The target is a MarR family DNA-binding transcriptional regulator from Methanosarcinaceae.

Target sequence: MTSDPKYTDLNDYSCKCIGKNECIGRDISHLFRSINIYLSNELDAYGLGSGQFPFFMRLLHHDGVSQESLANMLRYDRATITRSLNKLEDQGYVIRKRDPNDKRAYCVYLTGEGQKMAPVLMEIGANLNDVLLRGFNDEEKAMFISLVEKAAMNIASENEIRKASND

Starting minibinder: MREELERLAREVARMSDAELRALARRARASGEVEDPLVQAVYHFFYERFFGGGLTSEEIIDRVLRRA

Predicted complex (target, then binder):
């Protein structure tokens, strides 16, 4: 009987997979799901889910953008954007207005109720960052943020290369 | 109003993260969501903690355009 290090080394659970995509990807997926649990718990009092958080945060920064621009900025597919915006609109946090330069396009705006949520959502986001970065010094925080961004760009670029090759 | 927003931007630049968080909570408690100063506080908070790539001048221009 052989022990798989992934199953038997609880004190060093993630480190035996250093340099393997499966270990890194599994750890990122676990982190992502754990973040969503945290956000869902924080947002529940406001009738919001973790899936709506990134859209709301982006609109807090810059509303008045088209639905397509939001999808591109957040790197989400159209179905995900549509569902999230419909929920936010149904809850009275956003409205859509016809683009004056294209009557078939809609731009997305925060309502007054949406704007009232801004400090709540930003505080939740800041608290999430505090939790994630607990125990990091300033150099570690900057490096962590930089490396996460680099990894995100690497996989996004690879996906674009593979999409172009399969055409 | 621009002068008030420029003064706010300079004060925010000197604030710690804790001070800016406290300012944002006071802005929220005011209930003045249409107030350009309140909107600016939220934009400055966003830039500090989430990084949107906007300068203070760009934030002020955006807030004034909406007012």
């Amino acid at each position: 009987m052989t022990s798989d290090p992934k199953y038997t080394d609880l004190n060093d659970y993630s480190c035996k997979c250093i340099g393997k995509n499966e270990c890194i990807g599994r750890d990122i997926s676990h982190l992502f799901r754990s973040i969503n649990i945290y956000l869902s718990n924080e947002l529940d009092a406001y009738g919001l889910g973790s899936g709506q958080f990134p859209f709301f945060m982006r609109l807090l920064h810059h509303d008045g953008v088209s639905q397509e621009s939001l999808a591109n900025m957040l790197r989400y597919d159209r179905a995900t954007i549509t569902r999230s915006l419909n929920k936010l609109e149904d809850q009275g946090y956003v409205i859509r207005k016809r683009d004056p330069n294209d009557k078939r396009a809609y731009c997305v705006y925060l309502t007054g109720e949406g704007q009232k949520m801004a400090p709540v959502l930003m505080e939740i986001g800041a608290n999430l960052n505090d939790v994630l970065l607990r125990g990091f010094n300033d150099e570690e925080k900057a490096m962590f943020i930089s490396l996460v961004e680099k990894a995100a760009m690497n996989i996004a670029s690879e996906n674009e290369i593979r999409k172009a090759s399969n055409d | 109003m621009r002068e008030e927003l420029e003064r706010l931007a300079r004060e925010v630049a000197r604030m710690s993260d804790a001070e800016l968080r406290a300012l944002a909570r006071r802005a929220r408690a005011s209930g003045e969501v249409e107030d350009p100063l309140v909107q600016a506080v939220y934009h400055f908070f966003y830039e500090r903690f989430f990084g949107g790539g906007l300068t203070s001048e760009e934030i002020i221009d955006r807030v004034l355009r909406r007012a």

Every structure and outcome here is a computed prediction, and none has been measured.

## Mutant 1: Q39H

Compared with the starting design, Q39H is predicted to preserve affinity. Q39, in the binder's third helix, only grazes target Q115, and histidine finds no lasting contact, so there seems little to lose. The starting design remains the current lead.

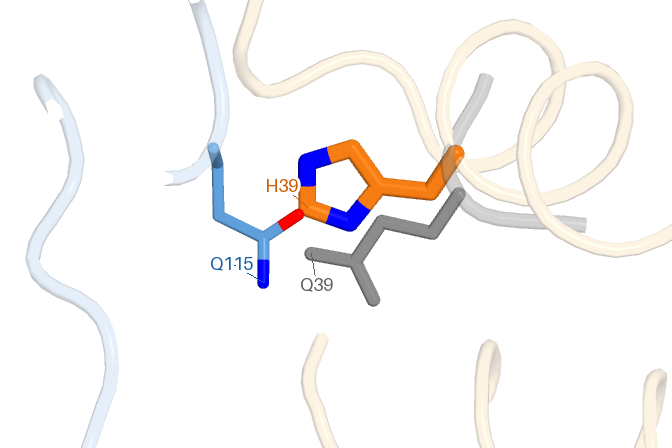
Q39H near target Q115, with the old side chain in gray, the new one in orange and target residues in blue. Dashes in these pictures mark polar contacts in a single prediction; only those that persist from model to model count as bonds in the text.

## Mutant 2: Y46L

Y46L is expected to leave the binder less able to bind. In helix 3, Y46 rests against target M57, H61 and M122, whereas the leucine mutant cannot be placed reliably on the target. Leucine is hydrophobic but shorter and has no ring, which suggests that greasiness alone is not enough here. Y46 stays.

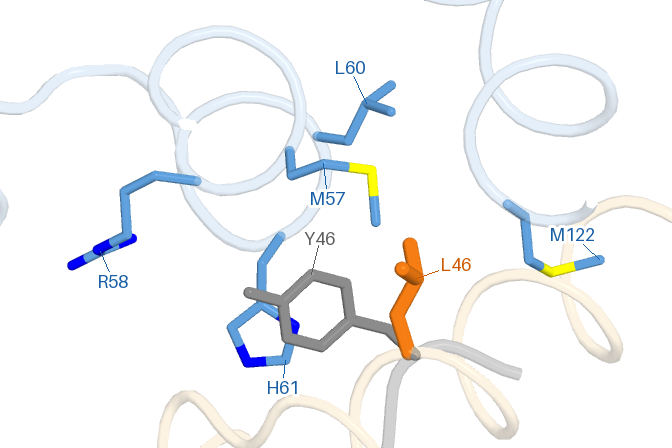
Y46L with target M57, R58, L60, H61 and M122.

## Mutant 3: V33Y

V33Y is modelled as affinity-preserving. This binder loop position leans on target K116 whether it holds valine or tyrosine. The larger side chain finds no additional partner, and the current lead keeps V33.

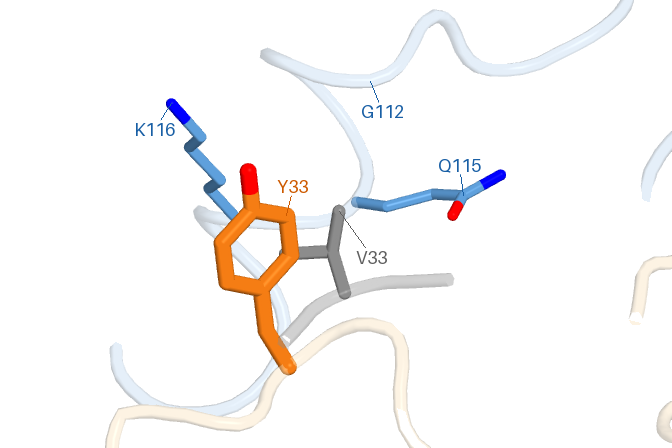
V33Y beside target G112, Q115 and K116.

## Mutant 4: F50W and L54T

Next come F50W and L54T together, and the predicted call is reduced binding. In the current lead, F50 of helix 3 lies against target M57, M122, G125 and A126, while L54 in the following loop touches target H61. The mutant's binding mode is uncertain. Tryptophan may be too bulky, or threonine too small and polar, but the two effects cannot be separated. Neither edit is kept.

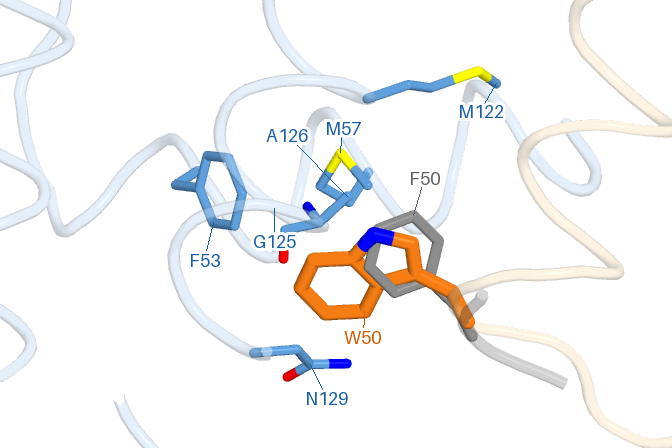
F50W among target F53, M57, M122, G125, A126 and N129.

## Mutant 5: R21H and L54T

With R21H and L54T, predicted binding goes down. R21, in binder helix 2, forms salt bridges with target E123 and D130, hydrogen-bonds to N127 and the backbone of A126, and also rests on A126. A shorter, mostly neutral histidine would struggle to do all that, though there is no dependable model of this complex to check. L54T could also be responsible, and both edits are dropped.

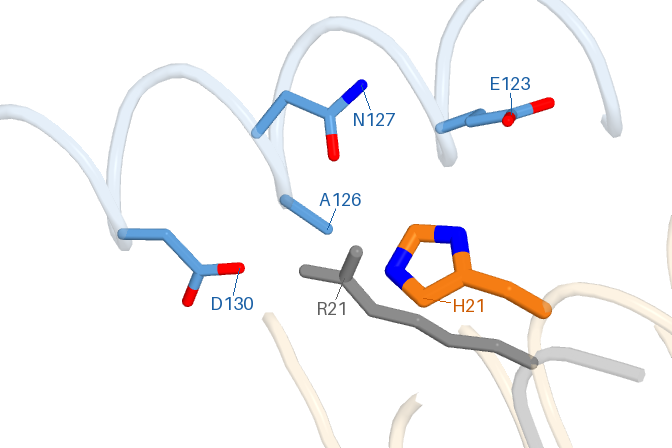
R21H with target E123, A126, N127 and D130.

## Mutant 6: Q39R

Q39R is predicted to match the current lead's affinity. Like histidine before it, arginine trades a faint touch on target Q115 for no persistent contact. Position 39 appears to contribute little, and glutamine stays.

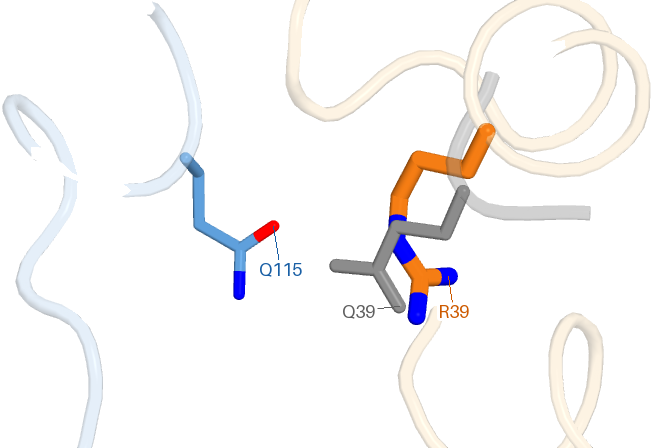
Q39R near target Q115.

## Mutant 7: F50Y

F50Y is expected to make the binder less able to hold the target. The edit adds just a hydroxyl, yet no convincing bound arrangement emerges. Phenylalanine's partners, target M57, M122, G125 and A126, form a largely nonpolar patch that may offer that hydroxyl neither room nor a hydrogen bond. F50 is retained.

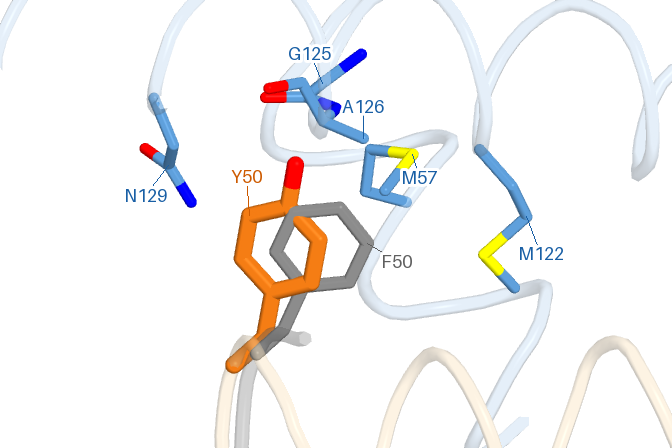
F50Y with target M57, M122, G125, A126 and N129.

## Mutant 8: Y46Q

Y46Q is computed to be affinity-lowering. The mutant's placement is too uncertain to read contacts from, but a flexible, polar glutamine is probably a poor substitute for the broad ring that meets target M57, H61 and M122. The current lead is unchanged.

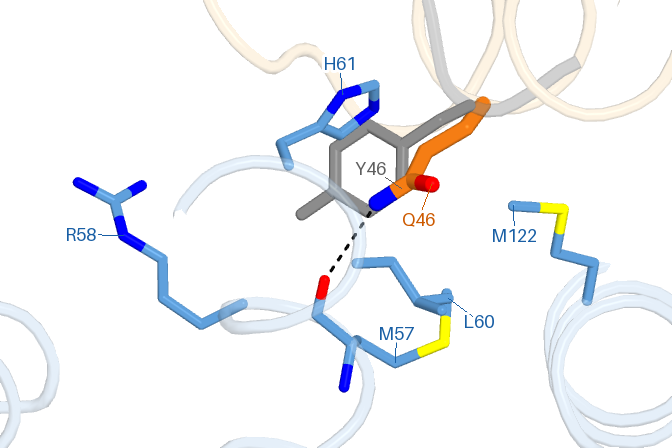
Y46Q alongside target M57, R58, L60, H61 and M122.

## Mutant 9: R28H

For R28H, the prediction is essentially no change in binding. R28, in binder helix 2, lies across target P119 and V120, while histidine reaches only P119. This hints that arginine's length and charge bring little net benefit here. The edit is not carried forward.

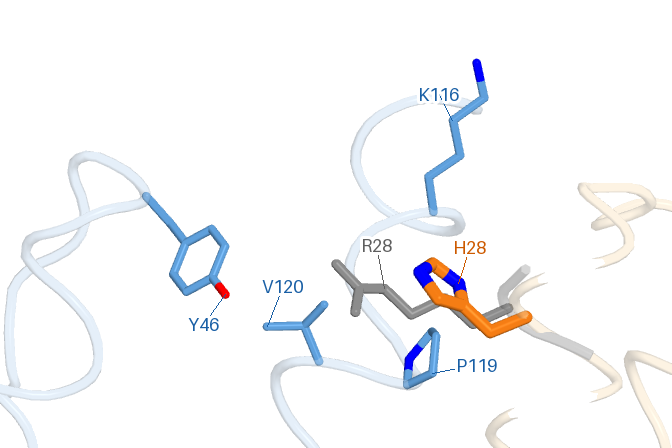
R28H with the target's Y46, K116, P119 and V120.

## Mutant 10: Y46T

Predicted binding falls with Y46T. Again the complex cannot be modelled with confidence, and short, branched threonine seems unlikely to span target M57, H61 and M122. Three different nonaromatic replacements now point to a need for tyrosine's size or ring, so the binder keeps Y46.

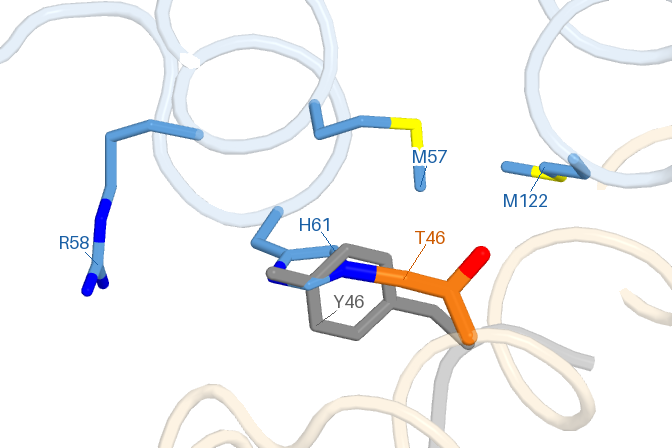
Y46T near target M57, R58, H61 and M122.

## Mutant 11: A24F

Compared with the current lead, A24F is predicted to enhance affinity. Alanine at this helix 2 position has no stable contact with the target, but phenylalanine reaches target P119, M122 and E123. The ring plausibly fills unused space and extends the hydrophobic contact around M122.

Nearby, binder R28 gains a salt bridge to target E123, while binder R21 loses its own bridge to E123 and its close fit against A126. The A24F mutant becomes the current lead.

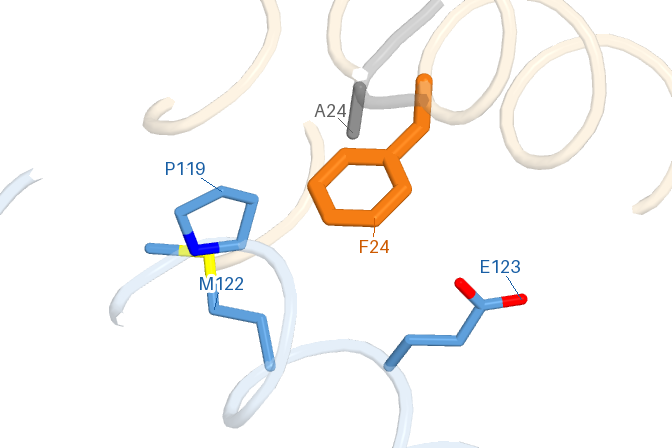
A24F with target P119, M122 and E123.

## Mutant 12: R28A

R28A is expected to leave the binder far better able to bind. Alanine keeps the contact with target P119 but gives up V120 and the salt bridge to E123, so the local contacts alone do not explain the gain.

Elsewhere, binder Y42 settles against target A118, and binder E47 and the backbone of G52 pick up hydrogen bonds to target H61 and H62, respectively. Binder R62 loses its bond to the H61 backbone. One reading is that, with F24 a helical turn away, a small residue at 28 lets the whole binder seat better. The current lead now carries A24F and R28A.

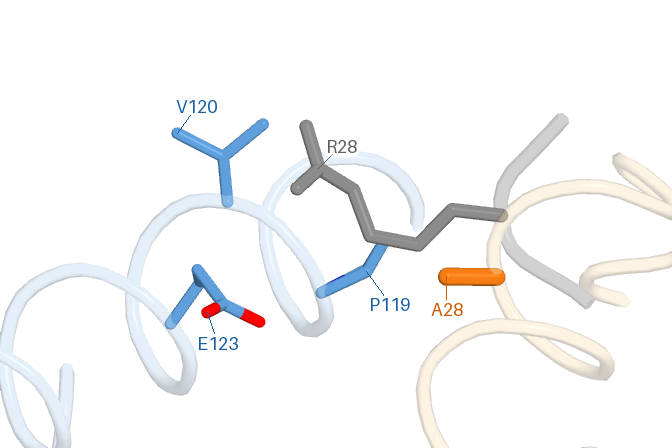
R28A beside target P119, V120 and E123.

## Mutant 13: E47V

E47V is modelled as affinity-lowering. E47, in binder helix 3, hydrogen-bonds to target H61. Valine's side chain cannot make that bond and only skims the histidine. The binder also loses contacts from G52 to target H62, I59 to H61, and R66 to Q115. New hydrogen bonds from the binder's F49 backbone to target N129, and from its R62 to H62, apparently do not compensate. E47 stays.

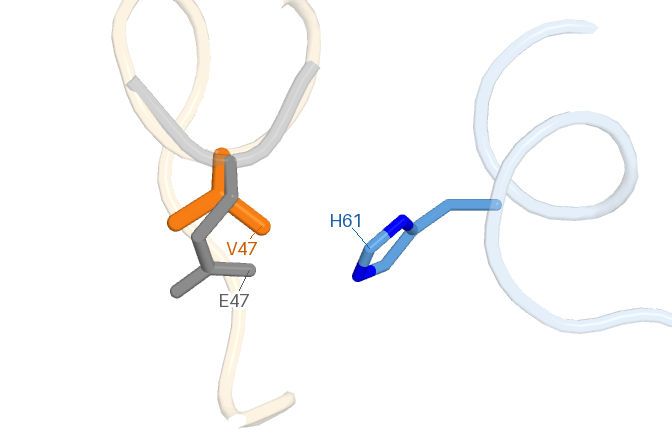
E47V next to target H61.

## Mutant 14: E47Y

The predicted call on E47Y is sharply reduced binding. Tyrosine can form hydrogen bonds, but here it loses glutamate's bond to target H61 and finds no consistent partner. The binder's nearby loop lets go too: G52 loses its bond to target H62, and L54 comes off both histidines. The bulky ring may disturb the fit of this whole region, and the edit is discarded.

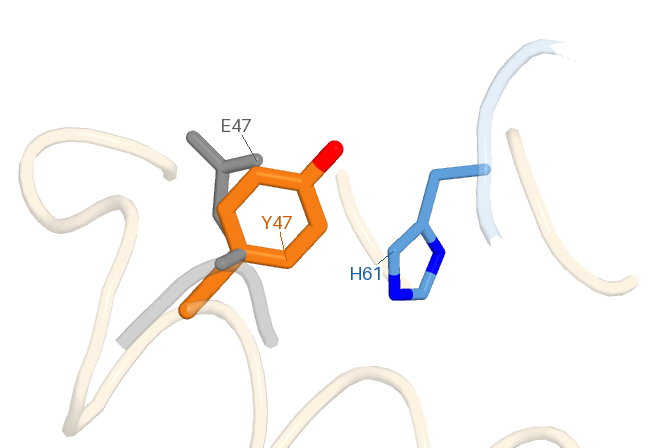
E47Y next to target H61.

## Mutant 15: R25Y and R62E

With R25Y and R62E together, predicted binding drops. In binder helix 2, Y25 still touches target E123 but cannot replace arginine's salt bridge. In helix 4, R62 only brushes target H61, H62 and D63. E62 engages more closely, hydrogen-bonding to H62 and the D63 backbone, but it also puts a negative charge beside that aspartate.

Binder R65 gains a salt bridge to target D63, and binder R66 swaps its Q115 contact for a bond to the target's L59 backbone. Meanwhile, binder G52 and L54 lose hold of H62. Either edit could be costly, since both remove positive charge near an acidic target residue. Neither is kept.

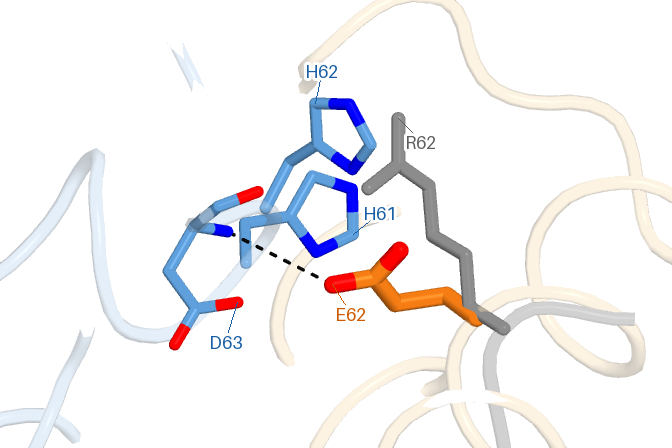
R62E with target H61, H62 and D63.

## Mutant 16: R66E

Relative to the current lead, R66E is predicted to reduce affinity greatly. R66, in binder helix 4, forms a salt bridge with target D63 and lies against Q115. Glutamate does neither, and is probably repelled by D63. Binder V33 also loses target K116, and binder H43 loses its hold on H61, although R62 regains its bond to the H61 backbone. R66 stays.

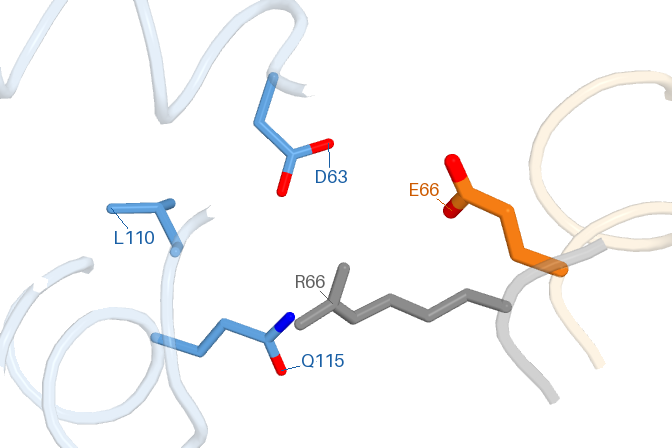
R66E with target D63, L110 and Q115.

## Mutant 17: F49M and S56R

Together, F49M and S56R are expected to leave the binder better able to bind. In helix 3, F49 makes only glancing contact with target N129, whereas M49 hydrogen-bonds to it through the binder's backbone. Position 56, in helix 4, has no lasting target contact as either serine or arginine, and binder R66 slips off target Q115.

Methionine may let the backbone sit more favorably, or arginine may help indirectly, but neither edit is tested alone. Both join the current lead.

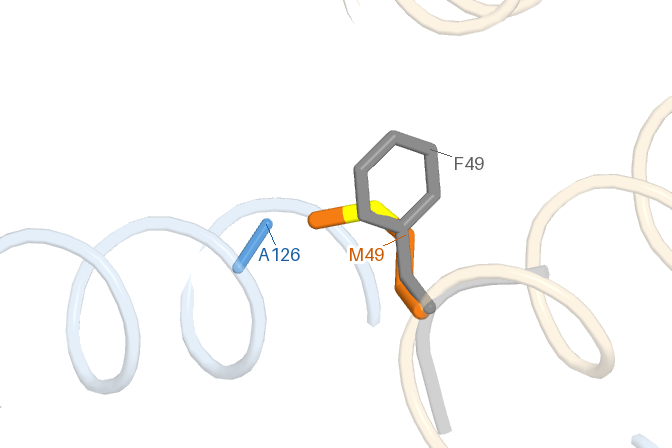
F49M near target A126.

## The best design and what the target wants

The best design of the series carries A24F, R28A, F49M and S56R. It has a confidently modelled interface and is predicted to bind far better than the start.

Final sequence: MREELERLAREVARMSDAELRALFRRAAASGEVEDPLVQAVYHFFYERMFGGGLTREEIIDRVLRRA

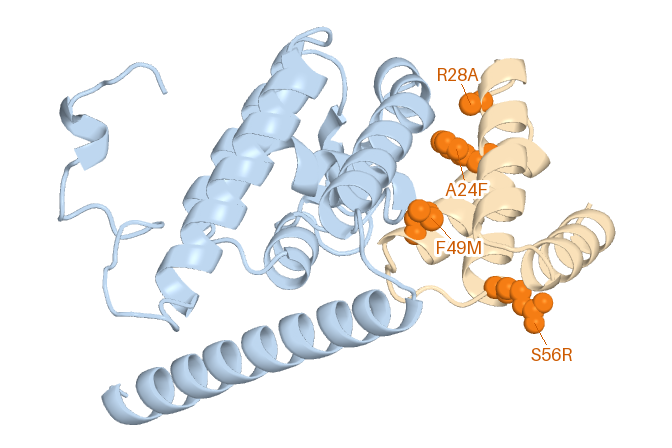
The final complex, with the target in pale blue, the binder in pale orange and the side chains that differ from the start as orange spheres.

The predictions favor an aromatic center over the target's M57, P119, M122 and A126, supplied by binder F24, Y42, F45, Y46 and F50. They favor keeping tyrosine at 46 over leucine, glutamine or threonine, and avoiding even an added hydroxyl on F50. Once F24 is present, a small alanine at 28 fares much better than arginine.

Around that center, the models favor arginines facing the target's acids: binder R21 toward E123 and D130, R25 toward E123, and R66 toward D63. Only R66 is edited alone, and reversing its charge carries a large predicted cost. Target H61 and H62 are held by binder H43, E47, I59 and the loop containing G52 and L54. Here the preference is for a hydrogen-bonding glutamate at 47, with valine and especially tyrosine best avoided.

M49 and R56 are favored as a pair, while the edits tried at binder positions 33 and 39 make little predicted difference.